The target is a DUF1311 domain-containing protein from Rhodobacterales.

Target sequence: MKGLWAVLLLIVPMPAVAQEWDCTDFAALPQQGINACLAEEYARVDAELNAVYQSVLADAQGAMPDLIRTAQRAWIPFRDAACEAEAEFMRGAPAEAALRLSCLIRLTETRTDELGYLDHGE

Starting nanobody, numbered sequentially along the chain: EVQLVESGGGLVQAGGSLRLSCVASGISLSFFPTAWYRQPPGNERDWVATIVGQSPKYADSVKGRFTVSRDNAKNTLYLQMNSLEPEDTATYYCWDMRFRIWGQGTLVTVSS

Here is the predicted structure of the unmutated complex.
Amino acid sequence: MKGLWAVLLLIVPMPAVAQEWDCTDFAALPQQGINACLAEEYARVDAELNAVYQSVLADAQGAMPDLIRTAQRAWIPFRDAACEAEAEFMRGAPAEAALRLSCLIRLTETRTDELGYLDHGE
Amino acid sequence: EVQLVESGGGLVQAGGSLRLSCVASGISLSFFPTAWYRQPPGNERDWVATIVGQSPKYADSVKGRFTVSRDNAKNTLYLQMNSLEPEDTATYYCWDMRFRIWGQGTLVTVSS
Repeated sequence: MKGLWAVLLLIVPMPAVAQEWDCTDFAALPQQGINACLAEEYARVDAELNAVYQSVLADAQGAMPDLIRTAQRAWIPFRDAACEAEAEFMRGAPAEAALRLSCLIRLTETRTDELGYLDHGE
Repeated sequence: EVQLVESGGGLVQAGGSLRLSCVASGISLSFFPTAWYRQPPGNERDWVATIVGQSPKYADSVKGRFTVSRDNAKNTLYLQMNSLEPEDTATYYCWDMRFRIWGQGTLVTVSS
């Protein structure tokens, strides 16, 4: 009995070589570099939000953990929808991503501060 | 029309302070990274400070002496400059990321 072996050639895309951008001087960057630098900044502020969120949850007692989780679950879709609305000003343009990322950074930093009021230095 | 207008420059003695303002019209500064740059006489324009969201970042040469802030209600970016040195003498510009535009600049002269 001859088994037909279908060899699935998985085209594994090579990771694009990340171009190093100097994220200190935004005015010197092309739009692609601005977008990359803002994505890096968003990753940093998102990680800080998650760290503060977990710290606040760990210290919270009584009904607070459920209230905080409920508030965060409502906040995430709000953040995404608000930033889609802001990005609409530049729909289809290369700067659309920069608008969305700038909004995400702003709202995420604000949320981190708000959650910090629920945590006394943890 | 989108416009950035800097003000607050002038002549100041070393060790002194100035506060620069950049008033935006036709664009909200709260939505985009905004920055201060400076061009010393006869030199290239150098980055001074950027605010992304609520997070300021500074060039090493000004860290601890300069503070960038934004007043969203007045649509104004500020640069508070303390402990000024003669090397801070430059024309100072604000820059907007959304339209990649510059203000007209305001001259700061720090004398010995």

All structures and binding outcomes here are computed by a model, not measured.

What happens when the binder's CDR3 takes M97L and R100Q together? The candidate is far more likely to bind, by the model, and becomes the running best. The starting design cannot be placed reliably on the target, but now L97 rests against target I34, and Q100 grazes target Q31 and I34. Leucine suits a hydrophobic neighbor and glutamine removes a charge, though this comparison cannot divide the credit.

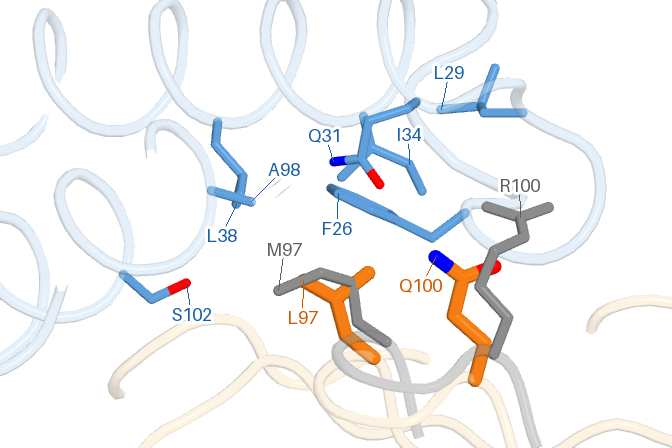
M97L and R100Q near target F26, Q31 and I34, with old side chains gray, new ones orange and target residues blue. Here and below, any dashes link polar atoms that lie close in one sampled model; the description keeps to bonds found in a majority of the models.

How does W95Y, also in CDR3, compare? It is predicted to impair binding and is dropped. Binder W95 lies against target F26 and A27, whereas tyrosine keeps only A27. Binder P33 and L97 pick up contact with F26, but apparently do not make up for the broad tryptophan ring.

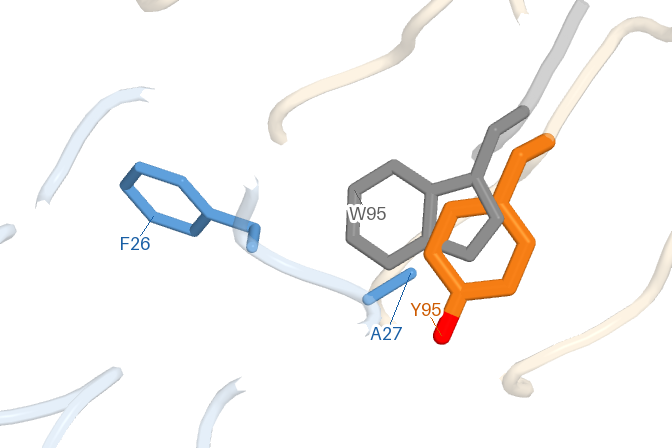
W95Y beside target F26 and A27.

What about pairing F32L in CDR1 with W95F? This candidate underperforms in silico, so neither change stays. Binder F32 sits against target L99 and S102, while leucine only brushes L99. Like tyrosine, phenylalanine at binder position 95 keeps target A27 and loses F26. Both side chains shrink and cover less of the target, so either could be responsible.

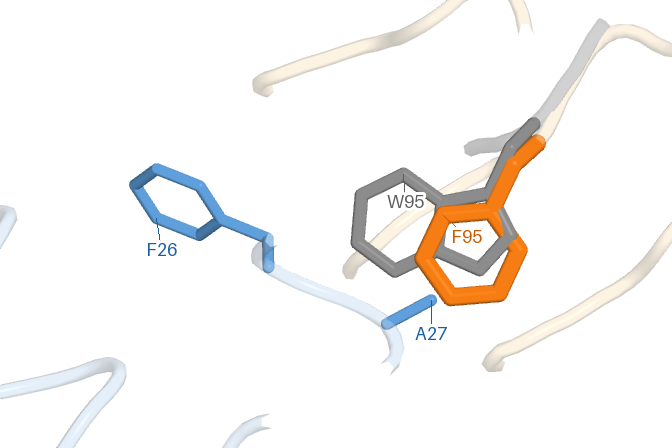
W95F beside target F26 and A27.

What do G53R and S55D do in CDR2? They are expected to reduce affinity sharply, and the running best stands. Binder G53 lies just within reach of target I105 and E109, and S55 hydrogen-bonds to target E41, R44 and E109. With both changes, the model finds no dependable binding position. Arginine may crowd the glycine site, and aspartate may be repelled by the two glutamates.

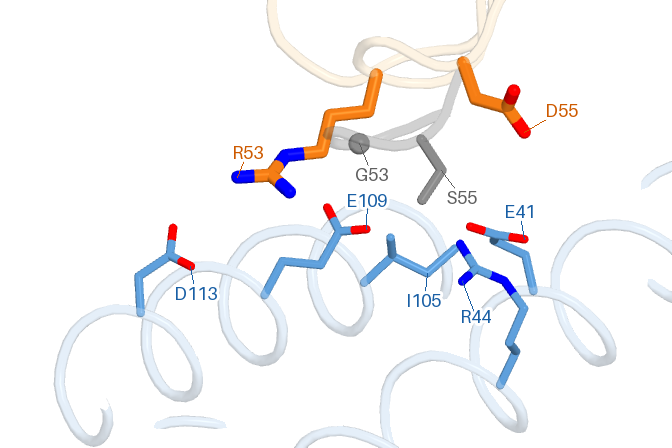
G53R and S55D near target E41, R44, I105 and E109.

How does V52F fare in the same loop? The candidate is less likely to bind, by the model, and is set aside. Binder V52 nestles against target F26 and I105, but with phenylalanine the placement of the nanobody becomes uncertain. Both residues are hydrophobic, so the ring's size or shape is the likelier problem.

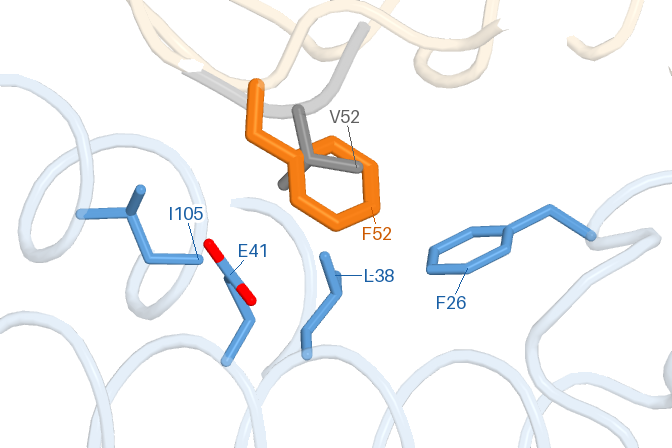
V52F among target F26, L38, E41 and I105.

What follows from S30R in CDR1? It is predicted to improve binding and joins the running best. Binder S30 only skims target R106, and the arginine puts a second positive charge close to it, which would ordinarily be unfavorable. Binder L97 gains contact with target F26, hinting at a small shift in fit, but the local contacts do not explain the improvement.

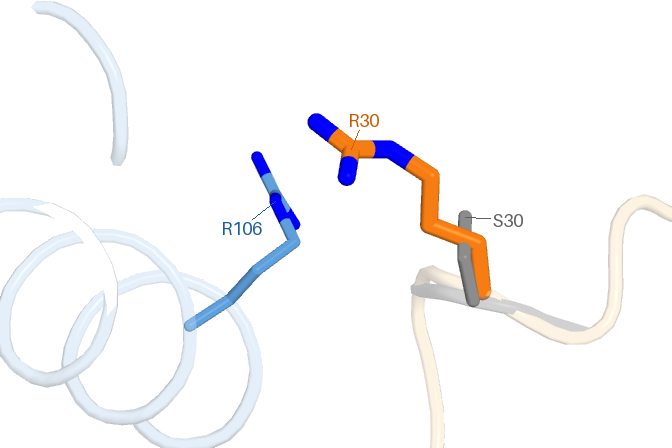
S30R next to target R106.

What if R30Y is combined with Q54T in CDR2? The pair is expected to reduce affinity and is not kept. Binder Y30 trades the like-charge pairing for a hydrogen bond and close contact with target R106. Binder Q54 spans target E109 and D113, whereas the shorter threonine hydrogen-bonds only to E109. Binder F31 also loses target R106, and binder F32 loses target S102. These losses may outweigh the new bond, but neither change can be singled out.

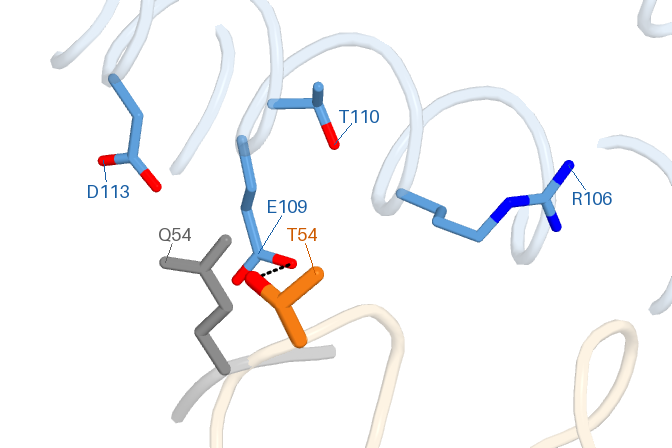
Q54T near target R106, E109, T110 and D113.

What is the effect of G53P? The candidate underperforms badly in silico and is discarded. Binder G53 makes only glancing contact with target I105 and E109, yet with proline the model cannot settle on a complex. Proline restricts the backbone, so the loop may need a shape that glycine allows.

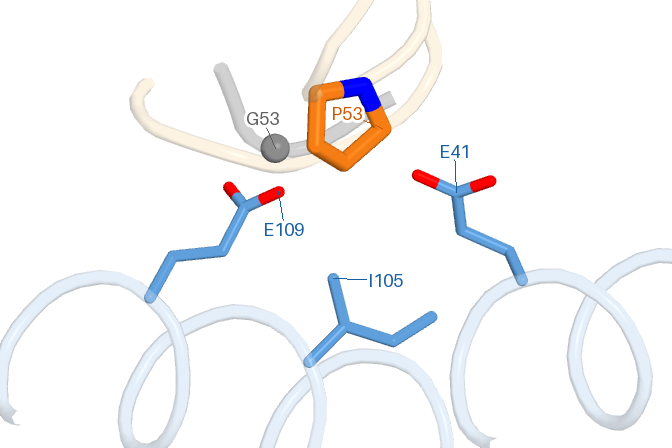
G53P near target E41, I105 and E109.

And R30W on its own? It is predicted to impair binding severely, so R30 remains. Tryptophan removes the like charge beside target R106 but hardly engages that residue. Some contacts appear elsewhere, while binder F32 loses target S102, V52 loses target E41, and Q54 loses its hydrogen bond to target D113. The bulky ring may unsettle the neighboring loops.

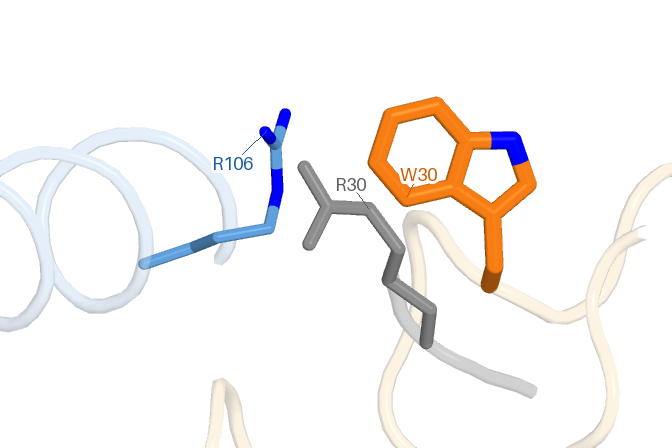
R30W next to target R106.

How do G53F and L97G work out together? This candidate is much less likely to bind, by the model, and goes no further. One change adds a large ring where binder G53 skirts target I105 and E109, and the other removes the leucine that covers target F26 and I34. No trustworthy arrangement emerges, and either crowding or lost hydrophobic contact could be the cause.

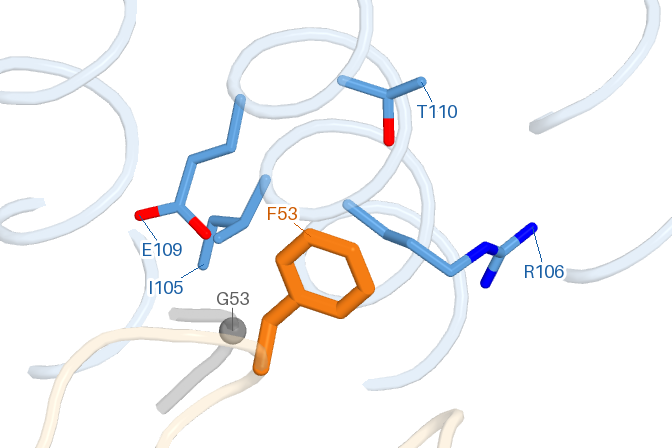
G53F near target I105, R106, E109 and T110.

Where does P33I in CDR1 lead? It is expected to reduce affinity greatly, and proline stays. Binder P33 lightly touches target L38 and S102, while isoleucine presses more fully against L38, and binder Q100 gains a hydrogen bond to target Q31. Those gains do not account for the result. Proline may matter chiefly for holding the loop's shape.

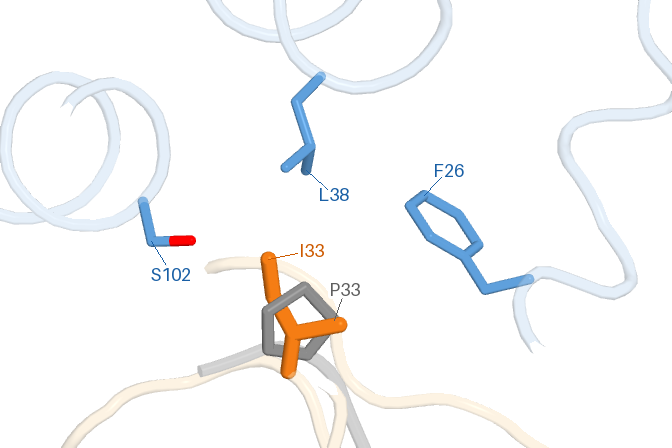
P33I among target F26, L38 and S102.

What does the binder change F31Q bring? It underperforms in silico and is left behind. Binder F31 lies against target R106, where an aromatic face can complement arginine's flat, charged end. Glutamine makes only faint contact with target E86, S102 and R106, which suggests that the ring serves this patch better than a flexible polar group.

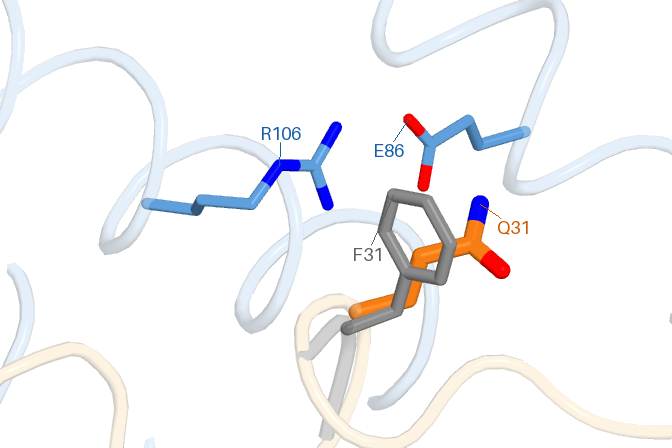
F31Q near target E86 and R106.

How does the binder respond to V52N? The change is predicted to impair binding heavily and is rejected. In the running best, V52 contacts target F26 and E41, and with asparagine the docking becomes unreliable. Asparagine is close to valine in size but polar, and it is probably costly to bury near target F26, L38 and I105.

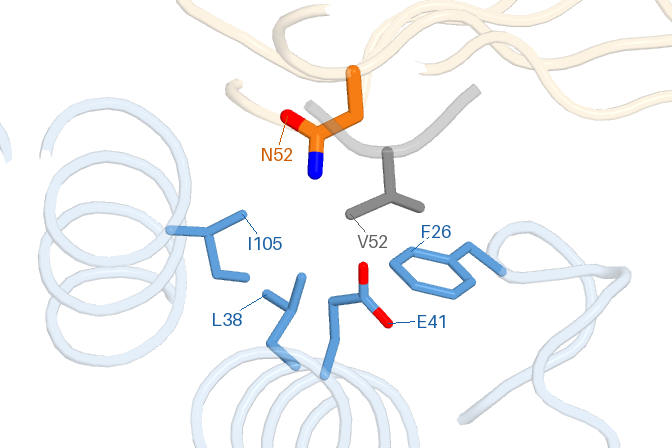
V52N among target F26, L38, E41 and I105.

What comes of G53D? The candidate is far less likely to bind, by the model, so glycine is retained. The light contact of binder G53 with target I105 and E109 gives way to an unresolved binding position. Repulsion from E109 may contribute, but uncharged proline also fares poorly, so limited room or a need for glycine's backbone freedom is the broader explanation.

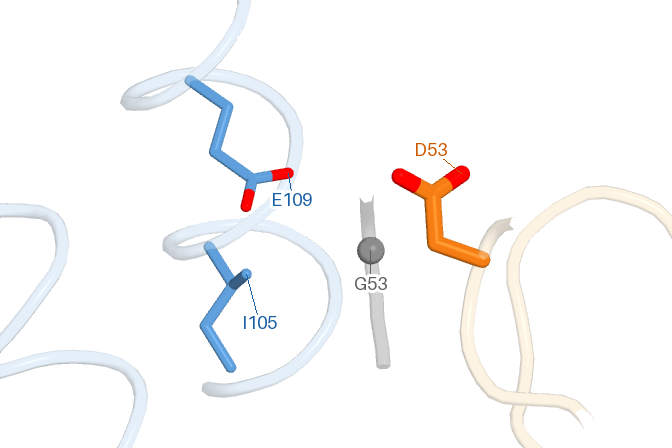
G53D near target I105 and E109.

What difference does F32Y make? It is expected to reduce affinity and is not adopted. Tyrosine at binder position 32 meets target L99 and S102 just as phenylalanine does, so the contacts leave the result unexplained. One possibility is that the added hydroxyl is partly buried without a partner.

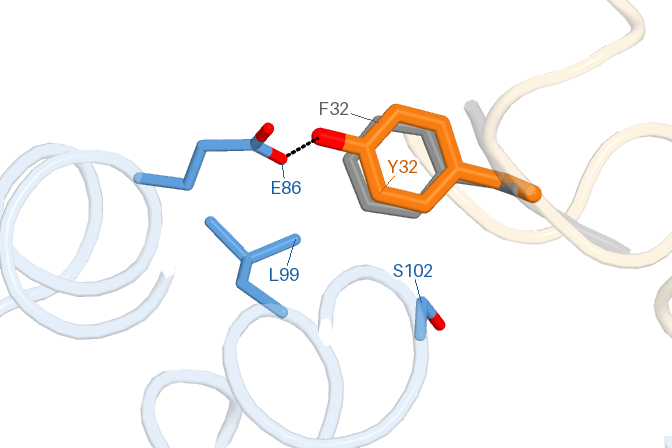
F32Y near target E86, L99 and S102.

What happens with V52Y and Q54K in CDR2? The pair underperforms by a wide margin in silico, leaving the running best unchanged. Binder V52 contacts target F26 and E41, and Q54 hydrogen-bonds to target E109 and D113, but the candidate has no well-defined placement. Lysine might seem suited to those acidic residues, yet its effect cannot be separated from that of tyrosine, which may fit as poorly as phenylalanine at position 52.

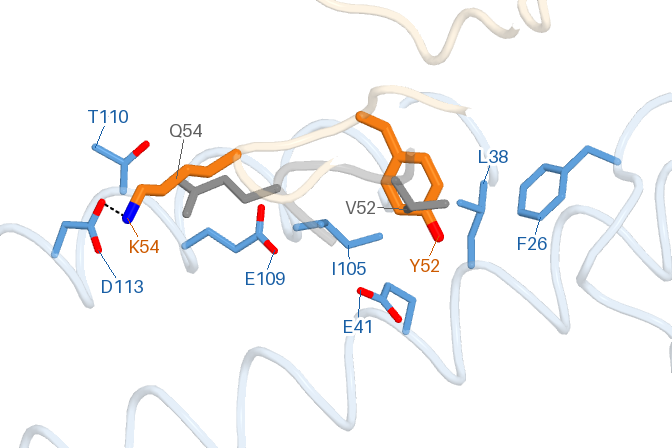
V52Y and Q54K near target F26, E41, I105, E109 and D113.

What about L97M, which restores the starting residue? Predicted binding is about the same, and leucine stays in the running best. Binder L97 touches target F26 and I34, while methionine keeps only I34. Either hydrophobic side chain seems adequate, which suggests that R100Q supplies much of the first candidate's gain, although R30 is now present too.

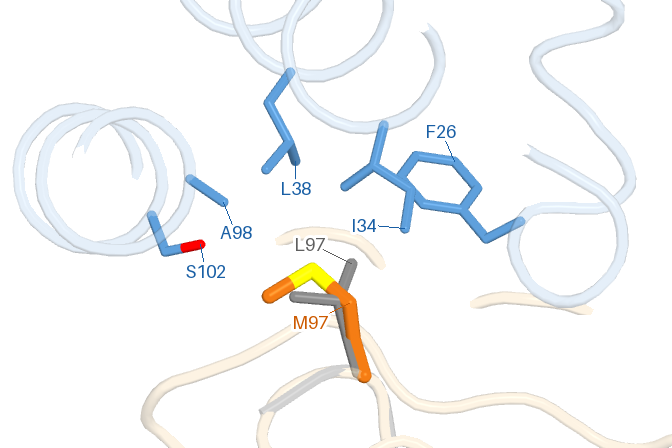
L97M near target F26, I34 and L38.

How does the combination of R30A and L97S perform? It is predicted to impair binding substantially, and both changes are dropped. Binder A30 no longer reaches target R106, and S97 makes no lasting contact where leucine covers target F26 and I34. Binder R98 also loses target L99, and Q54 loses its bond to target D113. Uncovering the hydrophobic patch is a plausible cause, but the loss of R30 may count as well.

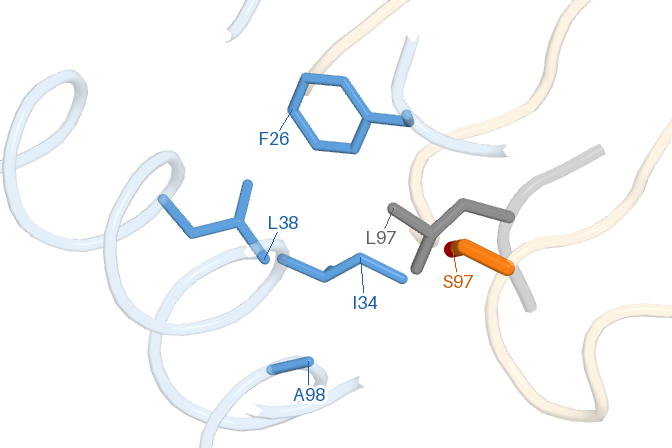
L97S near target F26, I34 and L38.

What does R98I do in CDR3? It is expected to enhance affinity and enters the running best. Binder R98 leans on target L99 alone, whereas isoleucine fits against target M90, A98 and L99. This nonpolar patch probably suits a branched hydrocarbon better than a charged side chain. Contacts also shift elsewhere: binder Y37 gains a hydrogen bond to the backbone of target F26, while binder T50 loses one to the backbone of target T24.

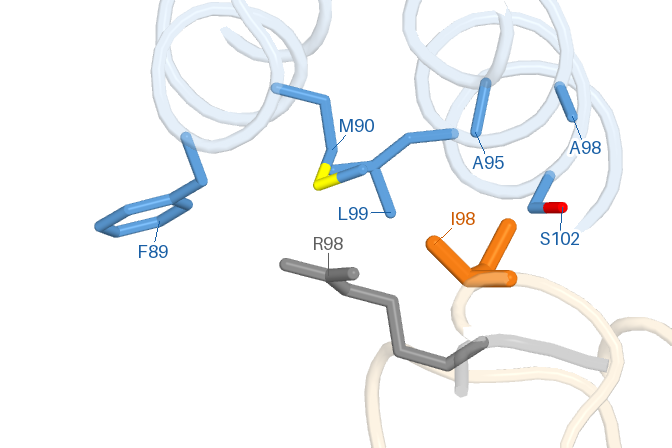
R98I near target M90, A95, A98 and L99.

The best design overall carries S30R, M97L, R98I and R100Q. It has a confidently modelled interface and is far more likely to bind than the starting design, by the model.

Final sequence: EVQLVESGGGLVQAGGSLRLSCVASGISLRFFPTAWYRQPPGNERDWVATIVGQSPKYADSVKGRFTVSRDNAKNTLYLQMNSLEPEDTATYYCWDLIFQIWGQGTLVTVSS

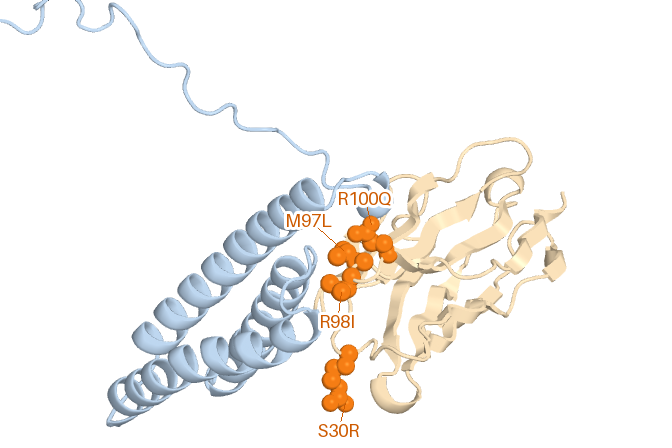
The whole final complex, with the target pale blue, the binder pale orange and side chains that differ from the start as orange spheres.

For this target, the predictions favor hydrophobic cover over two patches. Target F26, A27 and I34 call for tryptophan at binder position 95 and leucine or methionine at 97, with neutral Q100 hydrogen-bonding to target Q31 nearby. Target M90, A98 and L99 are met by binder I98, flanked by F32 and F99. In CDR1, the model prefers F31 against target E86 and R106, proline at 33 and, for unclear reasons, arginine at 30.

In CDR2, the predictions favor compact, nonpolar V52 against target L38 and I105, glycine at 53, and polar Q54 and S55 bonding to target E109, though those two are only changed alongside other residues. Binder K57 forms a salt bridge with target E41, and framework Y37 and W47 grip target T24 to A27, but none of the three is varied.

By the same predictions, a binder should avoid replacing G53, putting aromatic or polar residues at 52, shrinking the ring at 95, adding a hydroxyl at 32, or placing tryptophan at 30, glutamine at 31 or isoleucine at 33. Very small residues at 97 are also suspect, although they appear only in paired changes.